Biochemist: The starting design is a 74-residue minibinder against a hydrogenase maturation protease from unclassified Actinomycetota.

Target: MRYLIGIGNYYGRDDSVGLRIAEHIGEAGLDRDFRAVDLGGNLLDLVHYLDAESEAVLIVDSARMGLAPSEFAFFTPEQVATRKQLAGLSTHEGDLMKVLEFAASLRDTLPPITILGIEPAELADEPGLSPQLEARFAEYVAAAVGFLTR

Starting design: MTKEQRRKVDYLLMQRVEKENLPKVLKELEKYKEAKAKGEGVDEAYERLWKAYLRYREEIKKLYEELKKEVLAQ

The two are predicted to dock like this:
């Protein structure tokens, strides 16, 4: 099974983009050949999807990558460690990397993990996406679905 | 629950988990990494890490139900 895992914060403005992408994909029935998971508030639950039987895992989150706001990129956990780009990821980027380390301590083998990072335009204690991310939301969905169905 | 109620429960859970529950497991992970680096007490550190994870899972199940009740009562 392939998984799309949305993480983030529903009340953190653009920090909700990963959760909203996963929620939308599931509601629209776009996860035909993979499973979309809105991880909600339980980041450590990610371990359930990092089973050796998983074929691929795409984690979707807001990330400060040095791109223009609303831009996105695909990268691996190894690329994060090598680039030292942990500053500016969402409030949970440090915890995500530690959860991946925890999963590695429990498993002999992890599935291939990719991160779809989306550069935030606005981070605030507010629900909903900024207009800038909202305008490109369909593009993010298509990029995530396309990655898992290729 | 409605979609907005689910999002609220998830948000409240996230706040509690990040502040209280997740750090307990990550603390044991750091001790396990230290034990591995030293080659001392590795099995004991792993067992403590695993038990902290199991406790985390039970605590989150309970907390989720409590928050769900609280949100539905609003």
């Amino acid at each position: 099974m392939r998984y799309l895992i949305g993480i983030g914060n529903y009340y953190g403005r653009d920090d909700s983009v990963g959760l909203r992408i996963a929620e939308h994909i599931g509601e629209a029935g776009l996860d035909r050949d993979f499973r979309a998971v809105d991880l909600g508030g339980n980041l450590l639950d990610l371990v359930h999807y990092l089973d050796a039987e998983s074929e691929a895992v795409l984690i979707v989150d807001s990330a400060r990558m040095g791109l223009a706001p609303s831009e996105f990129a695909f990268f691996t956990p190894e690329q994060v460690a090598t680039r030292k780009q942990l500053a500016g990821l969402s409030t949970h980027e440090g915890d995500l990397m530690k959860v991946l380390e925890f999963a590695a301590s429990l498993r002999d083998t992890l599935p291939p993990i990719t991160i779809l990072g989306i550069e935030p335009a606005e981070l605030a204690d507010e629900p909903g996406l900024s207009p800038q991310l909202e305008a490109r939301f369909a593009e993010y969905v298509a990029a995530a679905v396309g990655f898992l169905t290729r | 629950m409605t979609k907005e109620q689910r999002r609220k429960v998830d948000y409240l859970l996230m706040q509690r988990v990040e502040k209280e529950n997740l750090p307990k497991v990550l603390k044991e992970l750091e001790k396990y990494k230290e034990a591995k680096a030293k080659g001392e007490g590795v099995d004991e550190a792993y067992e403590r890490l695993w038990k902290a994870y199991l406790r985390y899972r039970e605590e989150i199940k309970k907390l989720y139900e409590e928050l769900k009740k609280e949100v539905l009562a609003q």

How does it sit?

Structural biologist: Every structure and binding effect here is computed, not measured. The binder's first helix runs from target E23 and E27, past loops around target Y10 and G41, to target K98 and F102. Its second helix meets target N42, L44, F102 and L106. Each mutant is compared with the working design, the best so far.

Biochemist: What's the effect of Y53E/Y56R on binding?

Structural biologist: Strongly negative, in the prediction. Both tyrosines rest against target L44, while Y53 also covers target F102 and Y56 hydrogen-bonds to target N42. The mutant cannot be placed reliably. Charges probably suit this greasy patch poorly.

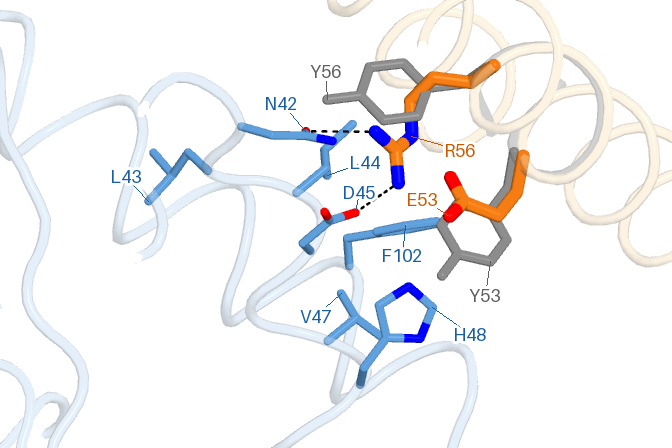
Y53E/Y56R near target N42, L44 and F102, with old side chains gray, new ones orange and target residues blue. Dashes in these pictures mark polar contacts in a single prediction; only those that persist from model to model count as bonds in the text.

Biochemist: What verdict would you give V25F/L49A?

Structural biologist: Unfavourable; predicted binding goes down. F25 keeps valine's partners, target L44 and F102, but A49 hardly reaches F102, which leucine lies against. That lost coverage may be the cost.

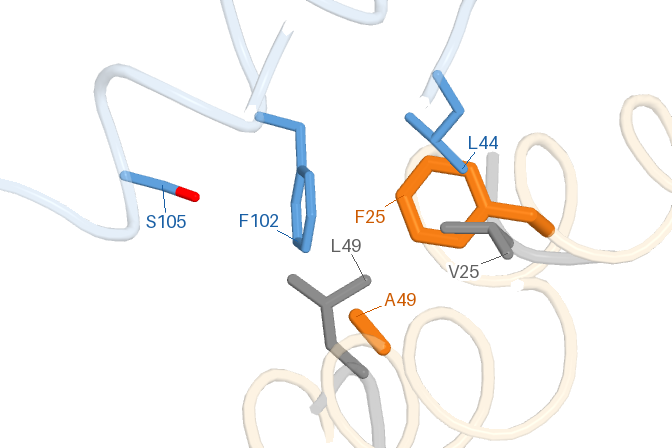
V25F/L49A beside target L44, F102 and S105.

Biochemist: How would you describe the impact of L29Y/R57L?

Structural biologist: Negative, the prediction suggests. Y29 retains target E101 and F102 and adds a hydrogen bond to the E101 backbone, while position 57 loses a glancing touch on target H48. These contacts don't explain the drop.

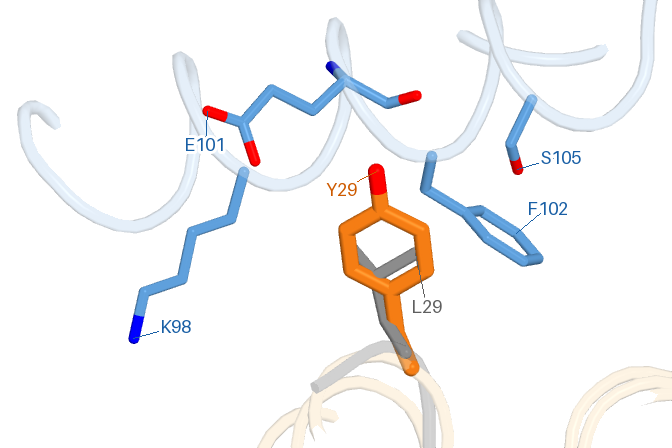
L29Y beside target K98, E101 and F102.

Biochemist: Does M14V/Y53V/I60N reduce affinity?

Structural biologist: Yes, predicted affinity falls sharply, and no dependable binding arrangement emerges. Beforehand, M14 meets target N9 and G41, Y53 covers target L44 and F102, and I60 grazes target N42. The valines may be too short to fill those places.

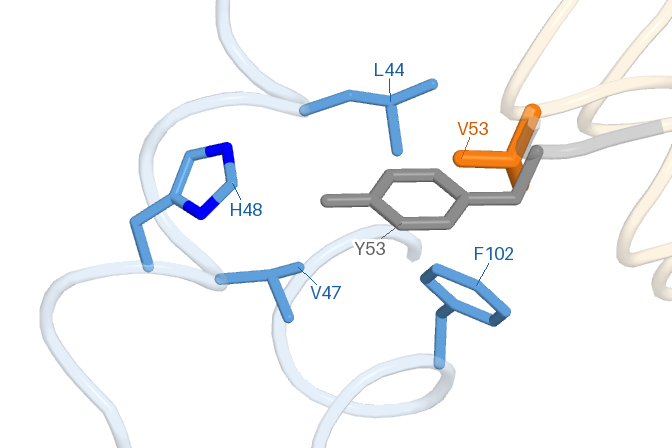
Y53V near target L44, V47 and F102.

Biochemist: Is K3R/L26F an improvement over the working design?

Structural biologist: Yes, a predicted improvement, and both replacements carry forward. R3 preserves lysine's contact with target E23 and salt bridge to target E27. Where leucine meets only target K98, F26 also spreads over target D95 and V99. The broader ring plausibly helps, though neither replacement appears alone.

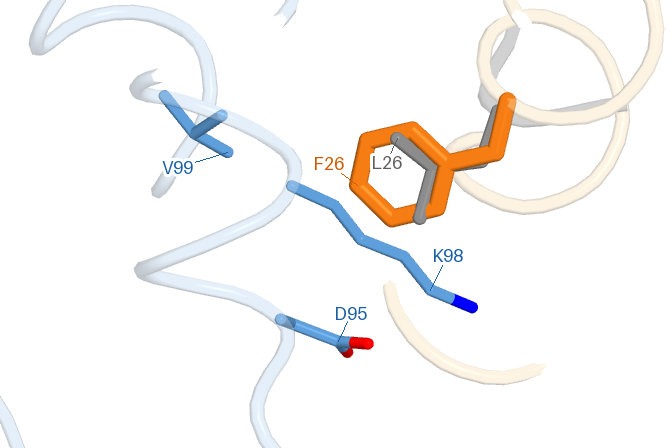
L26F beside target D95, K98 and V99.

Biochemist: What does E4K/L49F do to binding?

Structural biologist: Negative, as modelled. Position 4 loses its faint touch on target Y11. F49 extends from target F102 to S105 and L106, but binder Y46 loses L106, so the ring may compete with a neighbour.

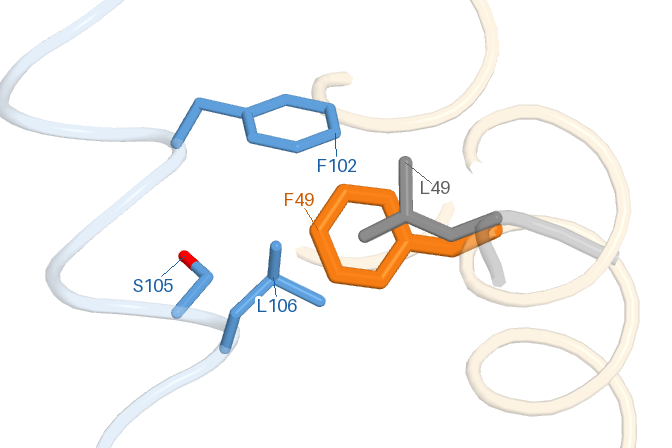
L49F beside target F102, S105 and L106.

Biochemist: Your verdict on R6E/L13V/Y53T?

Structural biologist: Very unfavourable; computed binding drops steeply. Position 6 gives up a salt bridge to target E27, position 13 leaves target G41, and T53 keeps target F102 but loses L44. Shorter side chains and an acid facing an acidic surface could all contribute.

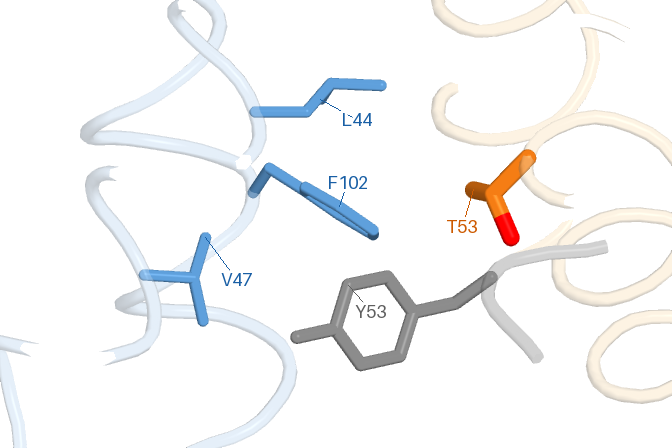
Y53T near target L44, V47 and F102.

Biochemist: What impact does L22R/L49F have?

Structural biologist: Strongly negative, by prediction. R22 keeps target L44 and D95, adding target L43 and a salt bridge to D95, while F49 stays on target F102. The bridge may not repay putting a charge among leucines, though L49F could share the blame.

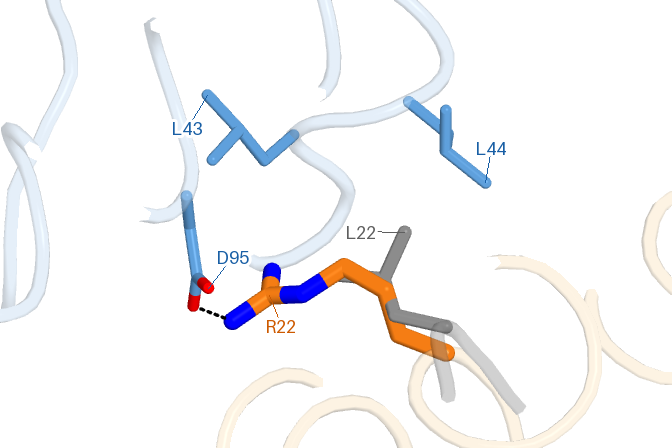
L22R beside target L43, L44 and D95.

Biochemist: Does E4D/E18D lower affinity?

Structural biologist: No, expected affinity stays about the same. The shorter acids behave like the originals: D4 skims target Y11, and D18 remains near the like charge of target D95. Neither is kept.

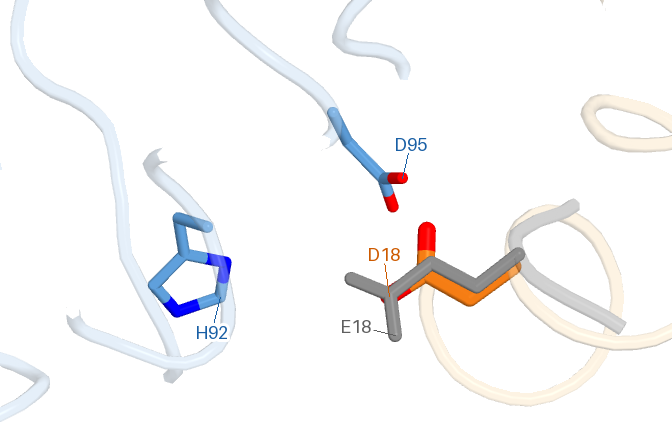
E18D near target H92 and D95.

Biochemist: Does M14D/L22F/E30D improve on the working design?

Structural biologist: No, it's a large predicted step backward. D14 keeps target G41 but loses N9, F22 trades target D95 for N42 and L43, and position 30 withdraws from target E101. Binder D10 and L13 also lose target G40 and G41, suggesting a poorer fit along that loop.

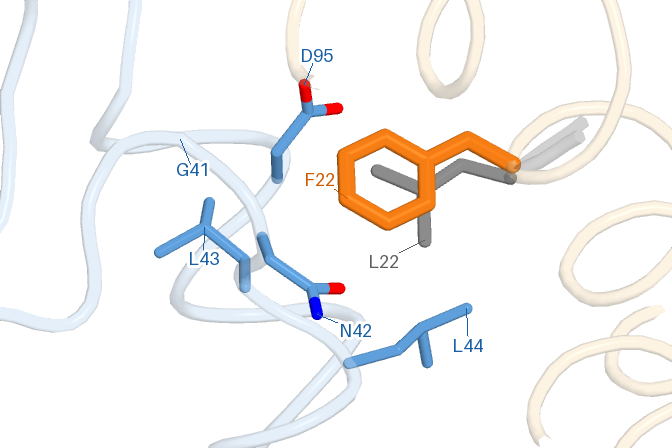
L22F near target N42, L43, L44 and D95.

Biochemist: What's the effect of L13I/E30R?

Structural biologist: Neutral, as computed, so the working design stands. Position 13 moves from target G41 to N42. R30 removes an acid near target E101 but finds no lasting partner. Small gains and losses may cancel.

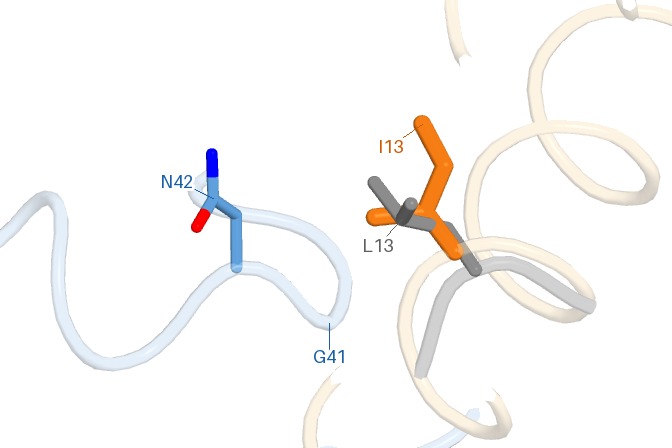
L13I beside target G41 and N42.

Biochemist: What verdict does D10S/E30D/W50Y get?

Structural biologist: Favourable; predicted binding goes up, and all three join the working design. S10 keeps target Y10 and G40, removes a negative charge beside target D38, and hydrogen-bonds to the backbone of target G41. Binder R6 gains a salt bridge to target D38, and here D30 pairs with target K98. Y50 rests on target L106 as tryptophan does. Better charge matching is a plausible reason, but the credit can't be divided.

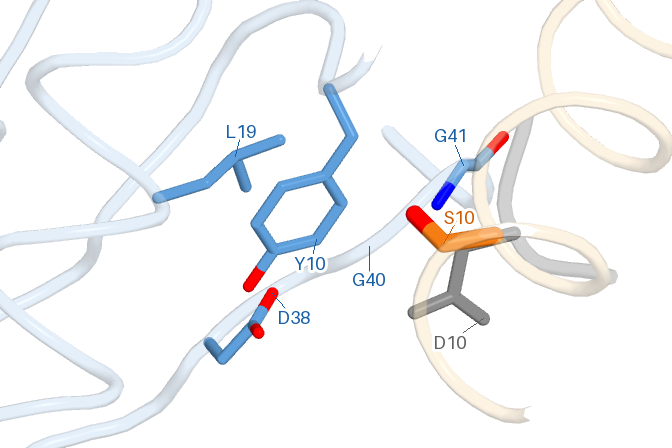
D10S beside target Y10, D38, G40 and G41.

Biochemist: How would you describe the impact of M14H/E66K?

Structural biologist: Negligible, the prediction suggests, and neither stays. H14 holds target N9 while losing G41, which may be enough. Position 66 has no persistent target contact with either charge.

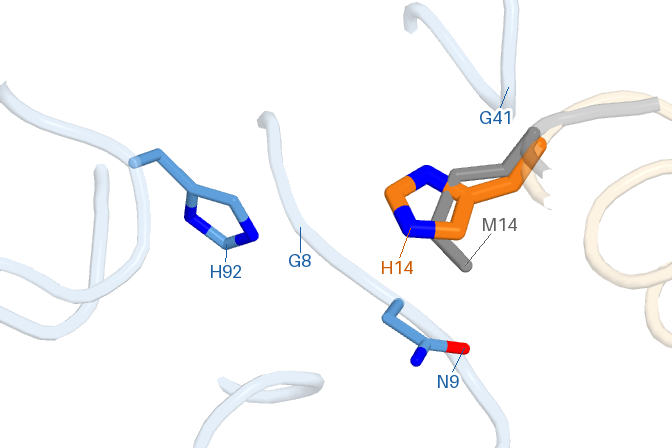
M14H near target N9, G41 and H92.

Biochemist: Does L13Q/I60M reduce affinity?

Structural biologist: Yes, modelled affinity falls greatly. Q13 loses target G41, and M60 only brushes target N42, where isoleucine now sits snugly. The binder shifts, and its R3 and R6 lose target E23. The original hydrophobic pair may help seat it on the loop.

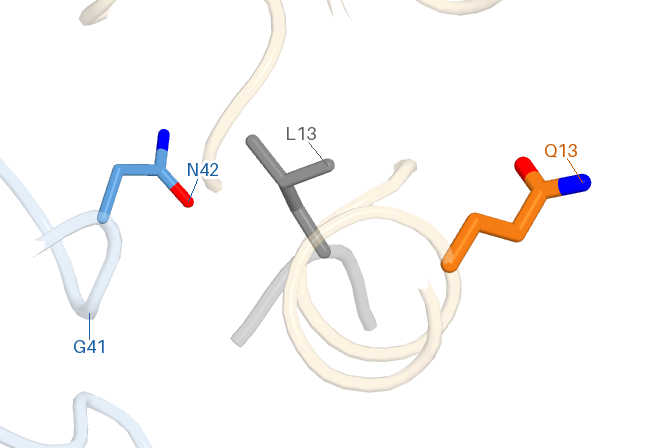
L13Q near target G41 and N42.

Biochemist: Is L29V/L49A an improvement?

Structural biologist: No, it's a predicted step backward. V29 keeps target F102 but loses K98, and A49 again scarcely reaches F102. Trimming both leucines probably leaves that ring less covered.

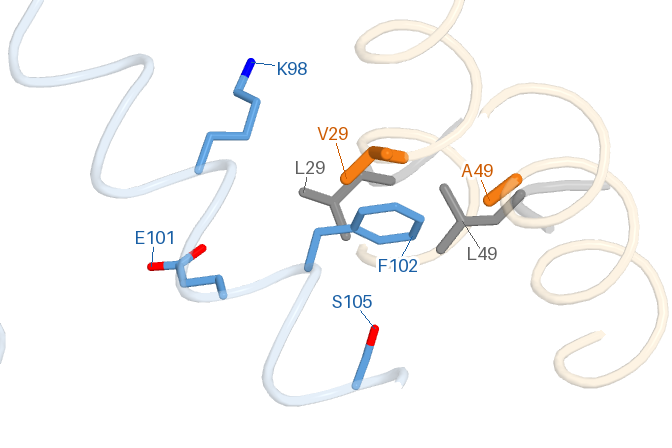
L29V/L49A near target K98, F102 and S105.

Biochemist: Briefly, what's the effect of E4K/L13A/F26T?

Structural biologist: Strongly negative in the prediction, with no trustworthy placement. E4 merely grazes target Y11, but L13 lies on target G41 and F26 spans target D95, K98 and V99. Shrinking those two likely removes too much hydrophobic surface.

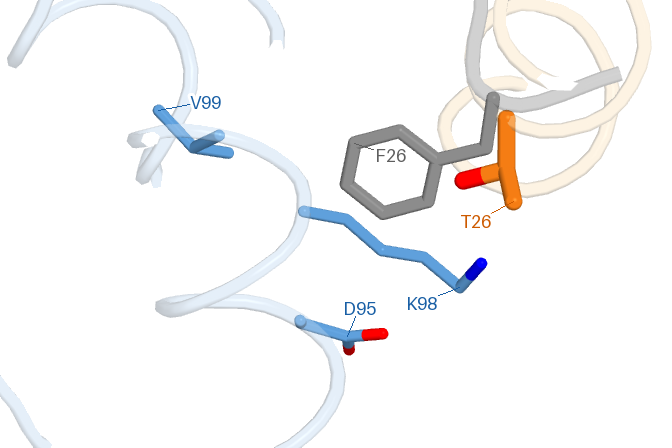
F26T near target D95, K98 and V99.

Biochemist: Your verdict on N21L/R57M?

Structural biologist: Favourable; predicted binding rises, and both are kept. Neither original residue holds a target contact in the working design. L21 makes none either, and M57 just brushes target H48, so the contacts don't explain the gain.

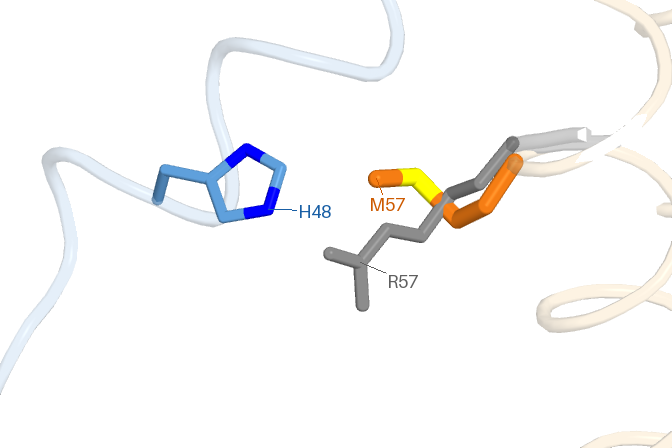
R57M near target H48.

Biochemist: Which design comes out best overall?

Structural biologist: The one carrying K3R/D10S/N21L/L26F/E30D/W50Y/R57M. It is predicted to bind far better than the start, with a confidently modelled interface.

Final design: MTREQRRKVSYLLMQRVEKELLPKVFKELDKYKEAKAKGEGVDEAYERLYKAYLRYMEEIKKLYEELKKEVLAQ

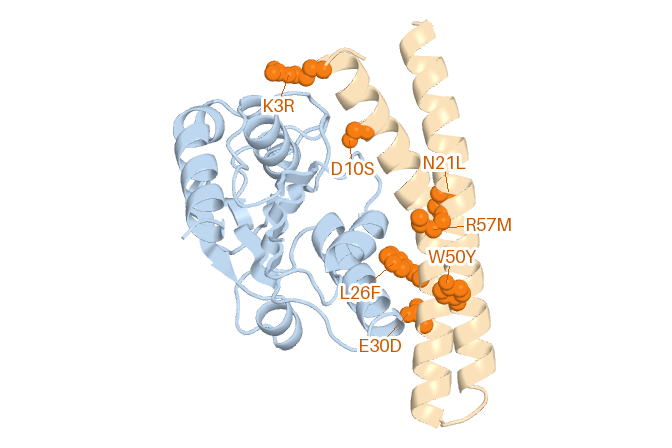
The whole final complex, with the target pale blue, the binder pale orange and side chains that differ from the start as orange spheres.

Biochemist: So what does this target want from a binder?

Structural biologist: The predictions favour hydrophobic cover over target L43, L44, F102 and L106, supplied by aliphatic binder residues at 22, 25, 29 and 49 and tyrosines at 46, 50, 53 and 56. Binder F26 extends that cover to target V99. Along the target's loops, they favour binder Y11, a small uncharged hydrogen-bonding residue at 10, leucine or isoleucine at 13, methionine or histidine at 14, and isoleucine at 60. Complementary charges line the edges: binder R3, R6 and R7 meet the acidic patch of target E23, E27 and D38, while binder D30 and K33 pair with target K98 and E101.

Since replacements come in groups, the warnings are inferences. The predictions disfavour small or charged residues at binder position 53, shorter or polar ones at 13, and resizing the leucines at 22, 29 and 49, even when that adds a salt bridge or hydrogen bond.